Nanobody substitutions against ZapA

The target is the bacterial cell division protein ZapA.

Target sequence: MAEVAIAINGRTFSIYCEDGQEQRVTDLSNYVDSRLKDIASAGAANSESHLLVLTSLMLSDEVFDLRQDLEGLSARLKNSEANQNDESEVAQVIDDLAQRIERLSARIKNAG

Starting nanobody, with both chains numbered sequentially: EVQLVESGGGLVQAGGSLRLSCVASGISIGNRIMAWYRQPPGNERDWVATIIGHFTVYADSVKGRFTVSRDNAKNTLYLQMNSLEPEDTATYYCWDLNEKIWGQGTLVTVSS

This is the structural model for those sequences.
């Protein structure tokens, strides 16, 4: 276990994490603090508690937006896979035609 | 250059409505943090409302009467003001967090 000191709105907190996760905890705290400062400078909060609630909602909203974007990308990938299956079907038709041509060629040679 | 231009102010009787517009140029307003402020005659600039992504937060004095919205296609932030009172008389300013710029203001006068 590792201990990381983080700062949010000028207040320090100790966070425990798995060894090797210290930089991630630091990066997360800096991201949260940056968003908090943005909201504070926009005049919307009337207390530290209110500021933290608004920051939490903004971060949650980003998560919802990212989930929606990810779902959209996933849908486009499935459509791209379906298009590849269509190409496979065309290849199958070509193979079927090639076999018919070979059978016809064999019949012509035996006729004569 | 980046500019914010407010419009829609004017003289209105108490109980009336106005819609203010803030047209941005040189930037896309997107999901930016933006705010409306107002400066009553002879007083300091007061916070009115802030839009944070999909959220809006309002000063207590305007809750239920004012609504902020944005139209990204028109690159415009709106302030719909209903049930106007003489105390709402002020020059209204649009503000953008990212560029930290103000518009020139639009005067709203509410007569009793």
């Amino acid at each position: 276990m590792a201990e990381v000191a983080i700062a949010i709105n000028g207040r320090t907190f100790s966070i425990y994490c798995e060894d090797g996760q210290e930089q991630r905890v630091t990066d997360l705290s800096n991201y949260v603090d940056s968003r908090l400062k943005d909201i504070a400078s926009a005049g919307a909060a009337n207390s530290e508690s209110h500021l933290l609630v608004l920051t939490s909602l903004m971060l949650s909203d980003e998560v919802f937006d990212l989930r929606q974007d990810l779902e959209g990308l996933s849908a486009r990938l499935k459509n791209s896979e379906a298009n590849q299956n269509d190409e496979s079907e065309v290849a199958q038709v070509i193979d079927d035609l090639a076999q018919r041509i070979e059978r016809l060629s064999a019949r012509i040679k035996n006729a004569g | 250059e980046v500019q914010l231009v407010e419009s829609g102010g004017g003289l209105v009787q108490a109980g009336g409505s106005l819609r203010l517009s803030c047209v941005a140029s040189g930037i896309s307003i997107g999901n930016r943090i933006m705010a409306w402020y107002r400066q009553p005659p002879g007083n300091e600039r007061d916070w009115v409302a802030t839009i944070i992504g999909h959220f809006t937060v309002y000063a207590d004095s305007v809750k239920g009467r004012f609504t902020v919205s944005r139209d990204n296609a028109k690159n415009t932030l709106y302030l719909q003001m209903n049930s106007l009172e003489p105390e709402d008389t002020a020059t209204y300013y649009c503000w953008d967090l990212n560029e930290k710029i103000w518009g020139q203001g639009t005067l709203v006068t509410v007569s009793s």

All structures and outcomes here are computed predictions, not assay measurements.

Round 1 tries p.Gly53Arg + p.Leu97Asn, and predicted binding is improved. In CDR2, Gly53 only grazes ZapA Asp61, whereas arginine lies against ZapA Met58 and forms salt bridges with its Asp61, Glu62 and Asp65, a positive charge meeting an acidic patch. In CDR3, Asn97 trades leucine's packing on ZapA Asp38 for hydrogen bonds to that residue's backbone and to ZapA Ser41. Neither substitution can be credited alone, and both enter the parent sequence, the best design so far.

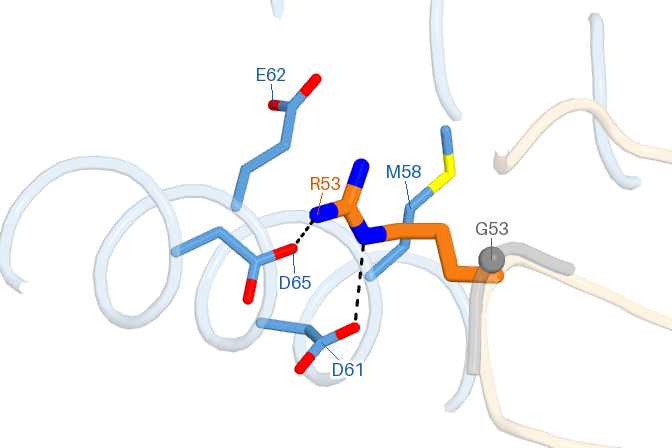
Close-up of p.Gly53Arg, with the old residue gray, the new one orange, and ZapA Met58, Asp61, Glu62 and Asp65 blue. Throughout, dashed lines are the polar contacts of just the one model drawn; some don't hold up in repeat predictions, and the text doesn't count them.

Engineered into the parent sequence in round 2, p.Arg53Asn + p.His54Asn is predicted to loosen binding. The short, neutral Asn53 offers a hydrogen bond to ZapA Asp61 in place of arginine's salt bridges and packing. Binder position 54 hardly reaches the target before or after, so losing arginine is the likelier cause. The parent sequence stays.

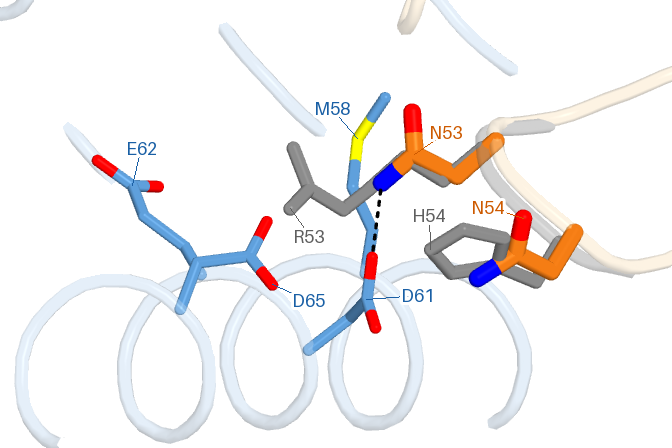
Substitutions p.Arg53Asn + p.His54Asn with ZapA Met58, Asp61, Glu62 and Asp65.

Round 3 flags p.Ile33His as probably far looser than the parent sequence in the prediction. Ile33, in CDR1, rests against ZapA Asp38 and Ile39. With histidine the nanobody cannot be placed reliably, so there are no new contacts to read. A polar ring may fit poorly where a branched hydrocarbon sits, and Ile33 is kept.

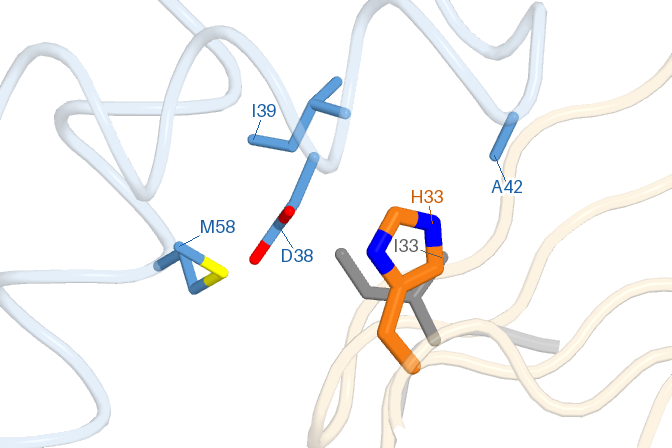
Substitution p.Ile33His with ZapA Asp38, Ile39, Ala42 and Met58.

Binding-wise, the p.His54Glu + p.Trp95Thr variant of round 4 is modelled as impaired. Glu54 puts a negative charge near ZapA Asp61, which histidine only brushes. In CDR3, Thr95 gives up tryptophan's light touch on ZapA Ser41 and Ala42, and binder Lys100 loses its hydrogen bond to that serine. Repulsion and lost contact could each contribute, and the pair is dropped.

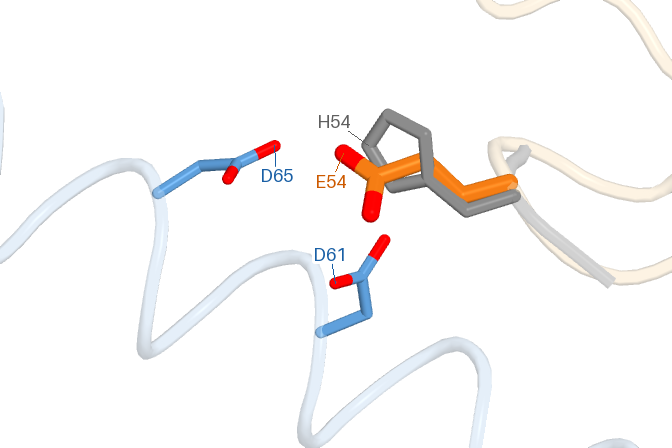
Substitution p.His54Glu with ZapA Asp61 and Asp65.

Built into the parent sequence in round 5, p.Val57Pro + p.Asn97Ser is expected to preserve binding. In CDR2, Pro57 keeps valine's contact with ZapA Ala44 but not with ZapA Leu54. Ser97, like asparagine, hydrogen bonds to the target's Asp38 backbone and Ser41. Binder Tyr37 gains bonds to the target backbone while binder Lys100 loses its bond to ZapA Ser41, so gains and losses may cancel. Neither substitution is adopted.

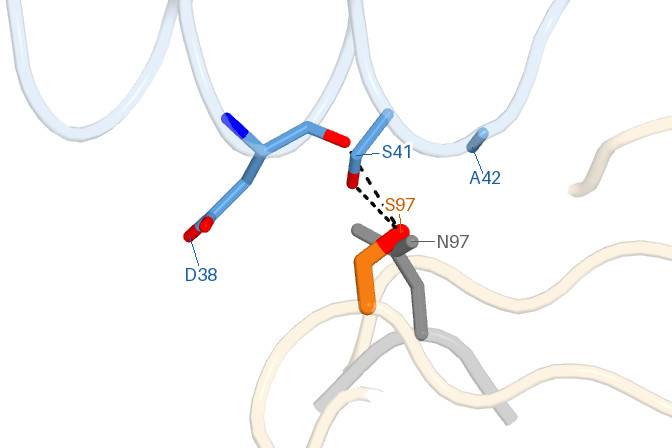
Substitution p.Asn97Ser with ZapA Asp38, Ser41 and Ala42.

Round 6 flags p.Thr50Val + p.His54Met, computed as probably looser than the parent sequence. Thr50, in CDR2, hydrogen bonds to the backbone of ZapA Ala42. Valine has a similar shape and packs against ZapA Ala42 and Ala44, but lacks the hydroxyl. Met54 remains at the edge of contact, which points to the missing bond without isolating it. The pair is set aside.

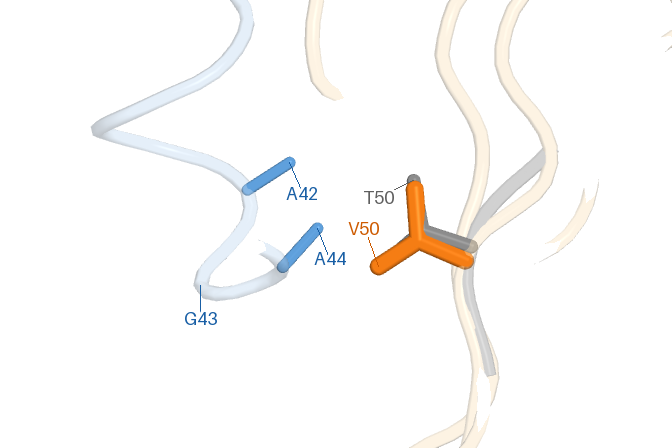
Substitution p.Thr50Val with ZapA Ala42, Gly43 and Ala44.

For the p.Arg53Tyr variant of round 7, predicted binding is impaired. Tyrosine still lies against ZapA Met58, Asp61 and Glu62, but the salt bridges disappear, and new contacts from binder His54 to ZapA Asp61 do not compensate. This suggests that the acidic patch rewards charge as well as packing. Arg53 stays.

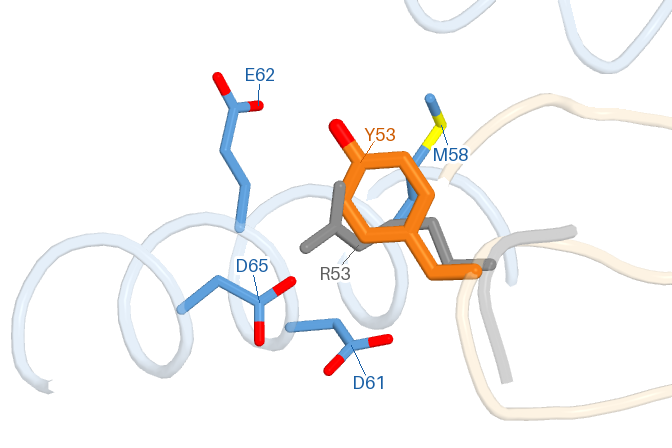
Substitution p.Arg53Tyr with ZapA Met58, Asp61, Glu62 and Asp65.

Introduced in round 8, p.Ile52Trp + p.Arg53Lys loosens modelled binding. Ile52, in CDR2, touches ZapA Ile39 and Met58, while the bulkier tryptophan retains only the methionine. Lys53 keeps salt bridges to ZapA Asp61 and Asp65 but loses the target's Glu62 and Met58. Poorer hydrophobic fit or the loss of arginine's broad guanidinium group could be responsible. Neither substitution is kept.

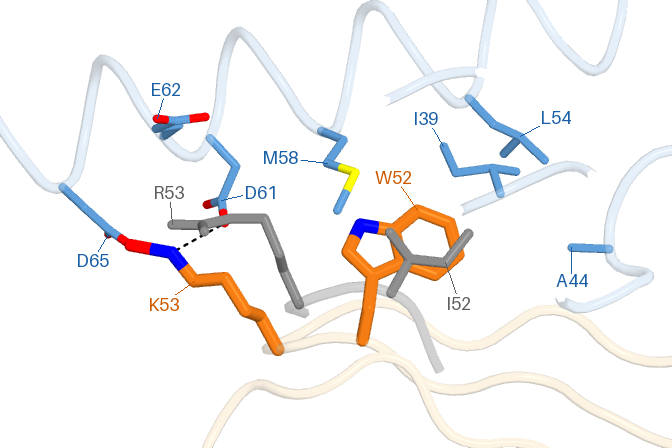
Substitutions p.Ile52Trp + p.Arg53Lys with ZapA Ile39, Met58, Asp61, Glu62 and Asp65.

Round 9 flags p.Asn97Ala as probably tighter than the parent sequence in the prediction. Alanine gives up asparagine's hydrogen bonds and simply rests on ZapA Asp38. Elsewhere, binder Ala35 meets ZapA Ala42, and binder Tyr37 and Trp95 bond to the backbone of ZapA Ser41, although binder Lys100 loses its bond to that serine. The gain may come from these neighbours settling against the target. Ala97 joins the parent sequence.

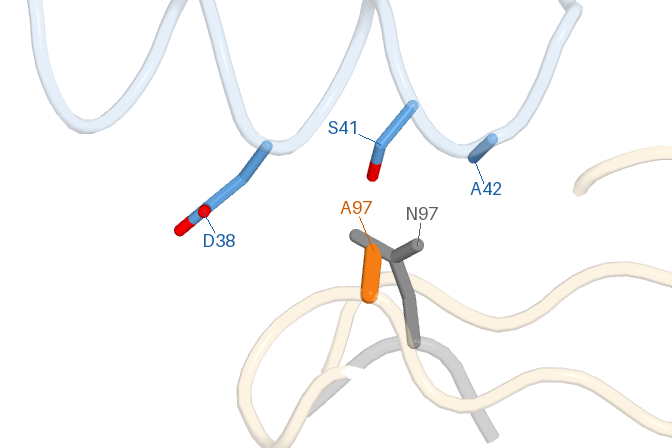
Substitution p.Asn97Ala with ZapA Asp38, Ser41 and Ala42.

Binding-wise, the p.Phe55Tyr variant of round 10 is predicted to be impaired. Phe55, in CDR2, leans on ZapA Leu57 and Asp61, and tyrosine holds only the aspartate. The added hydroxyl may shift the ring away from its hydrophobic partner. Phe55 is retained.

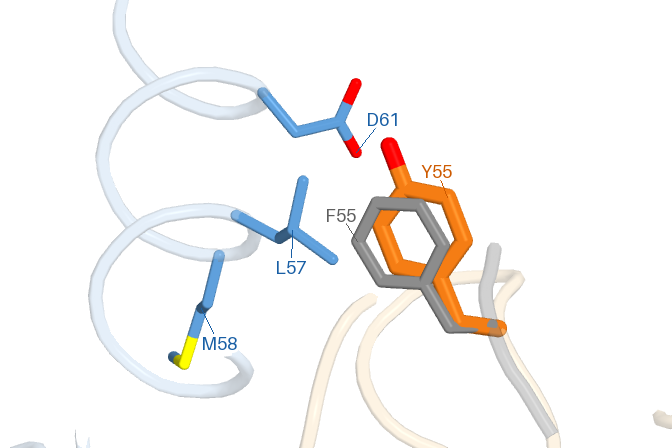
Substitution p.Phe55Tyr with ZapA Leu57, Met58 and Asp61.

Engineered into the parent sequence in round 11, p.Thr50Ile + p.Ala97Phe is expected to loosen binding greatly. Isoleucine removes the hydroxyl that bonds to the ZapA Ala42 backbone, and phenylalanine adds a large ring where alanine meets ZapA Asp38. No dependable arrangement of the complex emerges, so contacts cannot show which matters more. Both are discarded.

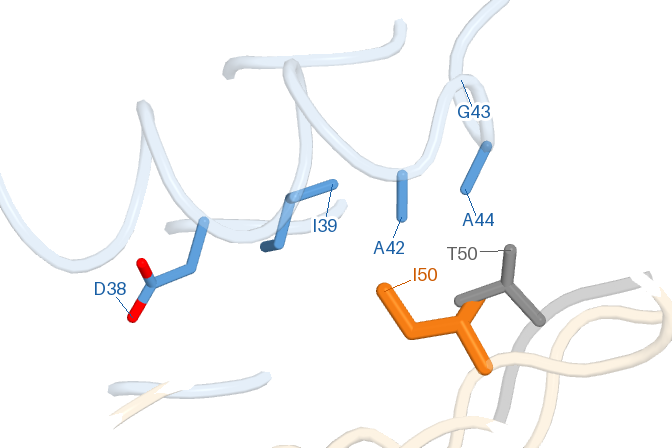
Substitution p.Thr50Ile with ZapA Ala42, Gly43 and Ala44.

Round 12 flags p.Phe55Ile, whose predicted binding is probably indistinguishable from that of the parent sequence. Isoleucine keeps the contact with ZapA Leu57 and releases ZapA Asp61, against which binder His54 now packs. Hydrophobic contact with the leucine therefore seems more important than an aromatic ring. The parent sequence keeps Phe55.

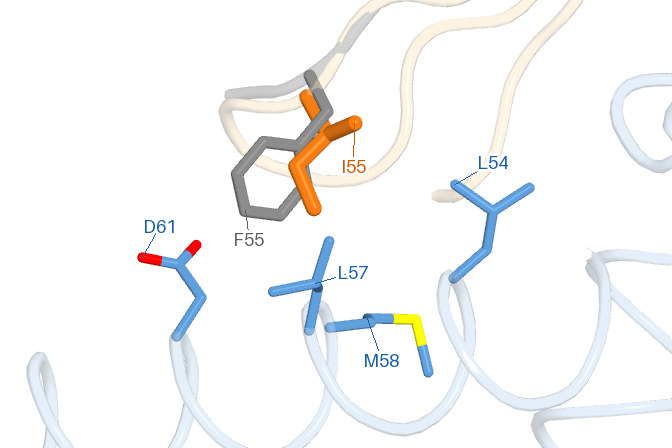
Substitution p.Phe55Ile with ZapA Leu54, Leu57, Met58 and Asp61.

For the p.Thr50Glu + p.Ala97Val variant of round 13, computed binding is impaired. Glu50 bonds to the loop backbone at ZapA Gly43 and Ala44 instead of Ala42, and Val97 touches ZapA Ala42 as well as Asp38. However, binder Tyr37 and Trp95 lose their bonds to the ZapA Ser41 backbone, and binder Asn98 loses its bond to ZapA Asp38. The larger side chains may displace their neighbours, and neither is carried forward.

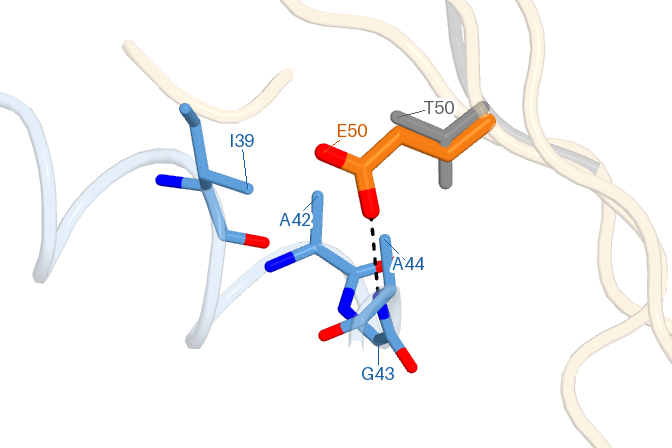
Substitution p.Thr50Glu with ZapA Ile39, Ala42, Gly43 and Ala44.

Placed in the parent sequence in round 14, p.Ile33Leu weakens predicted binding. Leucine still meets ZapA Asp38 and Ile39 but misses ZapA Met58, which isoleucine reaches in this parent sequence. Binder Ala35, Trp95 and Ala97 also lose contacts. Since the two side chains are isomers, the position of the branch appears to matter. Ile33 stays.

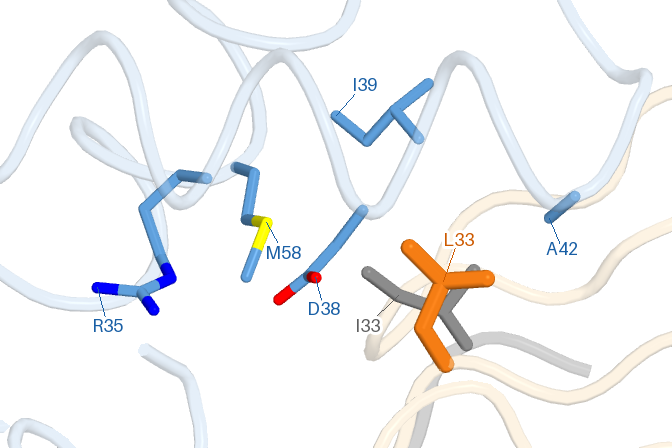
Substitution p.Ile33Leu with ZapA Asp38, Ile39 and Met58.

Round 15 flags p.Ala97Gln, modelled as probably binding much like the parent sequence. Glutamine keeps the packing against ZapA Asp38 and adds a hydrogen bond to it, but the contacts that binder Ala35, Tyr37 and Trp95 gain in round 9 vanish. The exchange seems roughly even, and Ala97 remains.

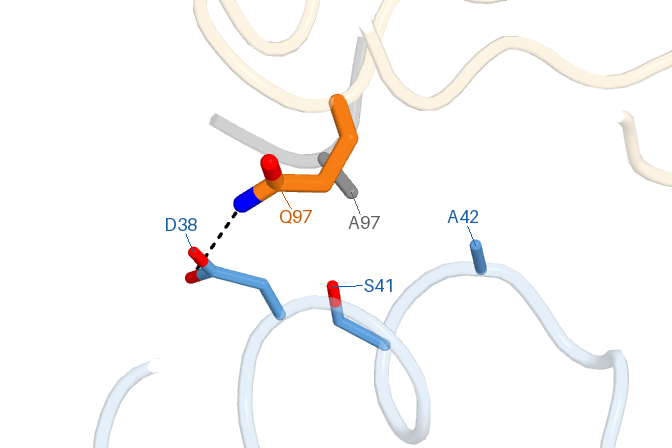
Substitution p.Ala97Gln with ZapA Asp38, Ser41 and Ala42.

Binding-wise, the p.Thr50Val + p.Ala97Asn variant of round 16 is predicted to be severely impaired. Val50 cannot bond to the ZapA Ala42 backbone. Asn97 recovers its bonds to ZapA Asp38 and Ser41, yet binder Ala35, Tyr37 and Ile52 lose contacts. Undoing round 9 plausibly explains part of the drop, and the missing hydroxyl may add to it. The parent sequence is unchanged.

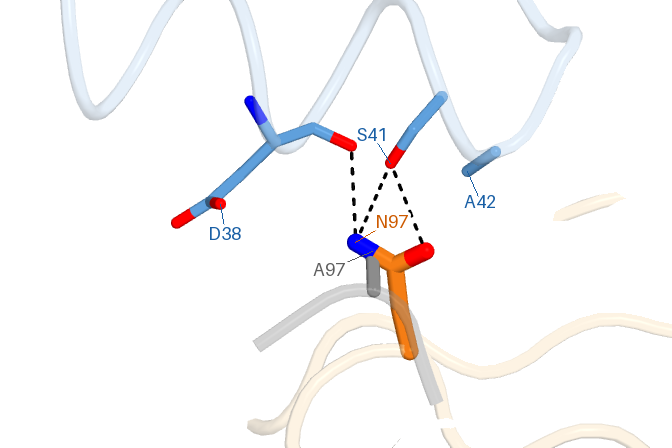
Substitution p.Ala97Asn with ZapA Asp38, Ser41 and Ala42.

Engineered into the parent sequence in round 17, p.Ile33Val + p.Lys100Arg is predicted to tighten binding. Valine, branched at the beta carbon like isoleucine, keeps contact with ZapA Asp38, Ile39 and Met58. In CDR3, Arg100 retains lysine's salt bridge to ZapA Asp38 and adds hydrogen bonds to the target's Lys37 backbone and Ser41, while binder Asn98 loses its bond to the aspartate. The new bonds suggest that arginine helps, but neither substitution is tested alone. Both are kept.

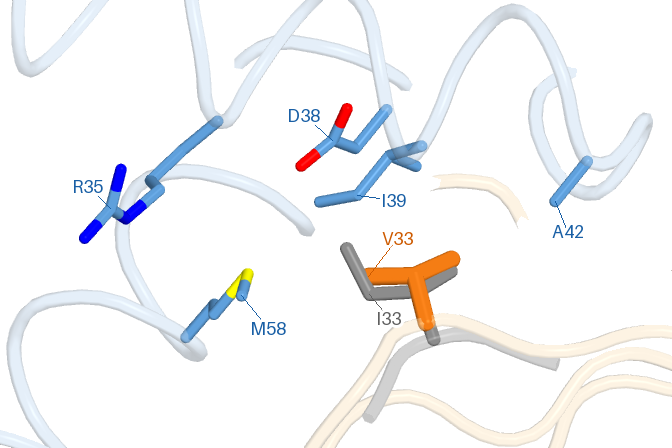
Substitution p.Ile33Val with ZapA Asp38, Ile39 and Met58.

The best design overall carries p.Ile33Val + p.Gly53Arg + p.Leu97Ala + p.Lys100Arg. Its predicted binding is far better than that of the starting nanobody, with moderate confidence in the modelled interface.

Final sequence: EVQLVESGGGLVQAGGSLRLSCVASGISIGNRVMAWYRQPPGNERDWVATIIRHFTVYADSVKGRFTVSRDNAKNTLYLQMNSLEPEDTATYYCWDANERIWGQGTLVTVSS

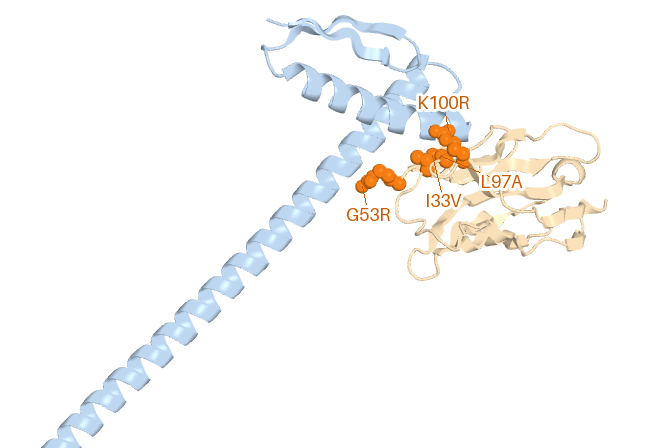
The final complex, with ZapA pale blue, the nanobody pale orange and side chains that differ from the start as orange spheres.

Against ZapA, the predictions favor positive charges on either side of a hydrophobic centre. Arginine at binder position 53 suits the target's Asp61, Glu62 and Asp65 patch, and arginine at 100 appears to suit its Asp38. Between them, the favored binder residues are beta-branched Val or Ile at 33 and Ile at 52, against ZapA Ile39 and Met58, with Phe or Ile at 55 against ZapA Leu57. Binder Thr50, Trp95 and the framework residues Tyr37 and Trp47 bond to the target backbone from Ser41 to Gly43, where a helix gives way to a loop. Alanine at binder position 97 accommodates these bonds, though glutamine fares about as well with different contacts.

In the binder, the predictions disfavor His or Leu at 33, a neutral residue at 53 and Tyr at 55. On evidence from paired substitutions only, they also argue against replacing Thr50 or Trp95, placing an acid at 54, or putting a large aromatic at 52 or 97.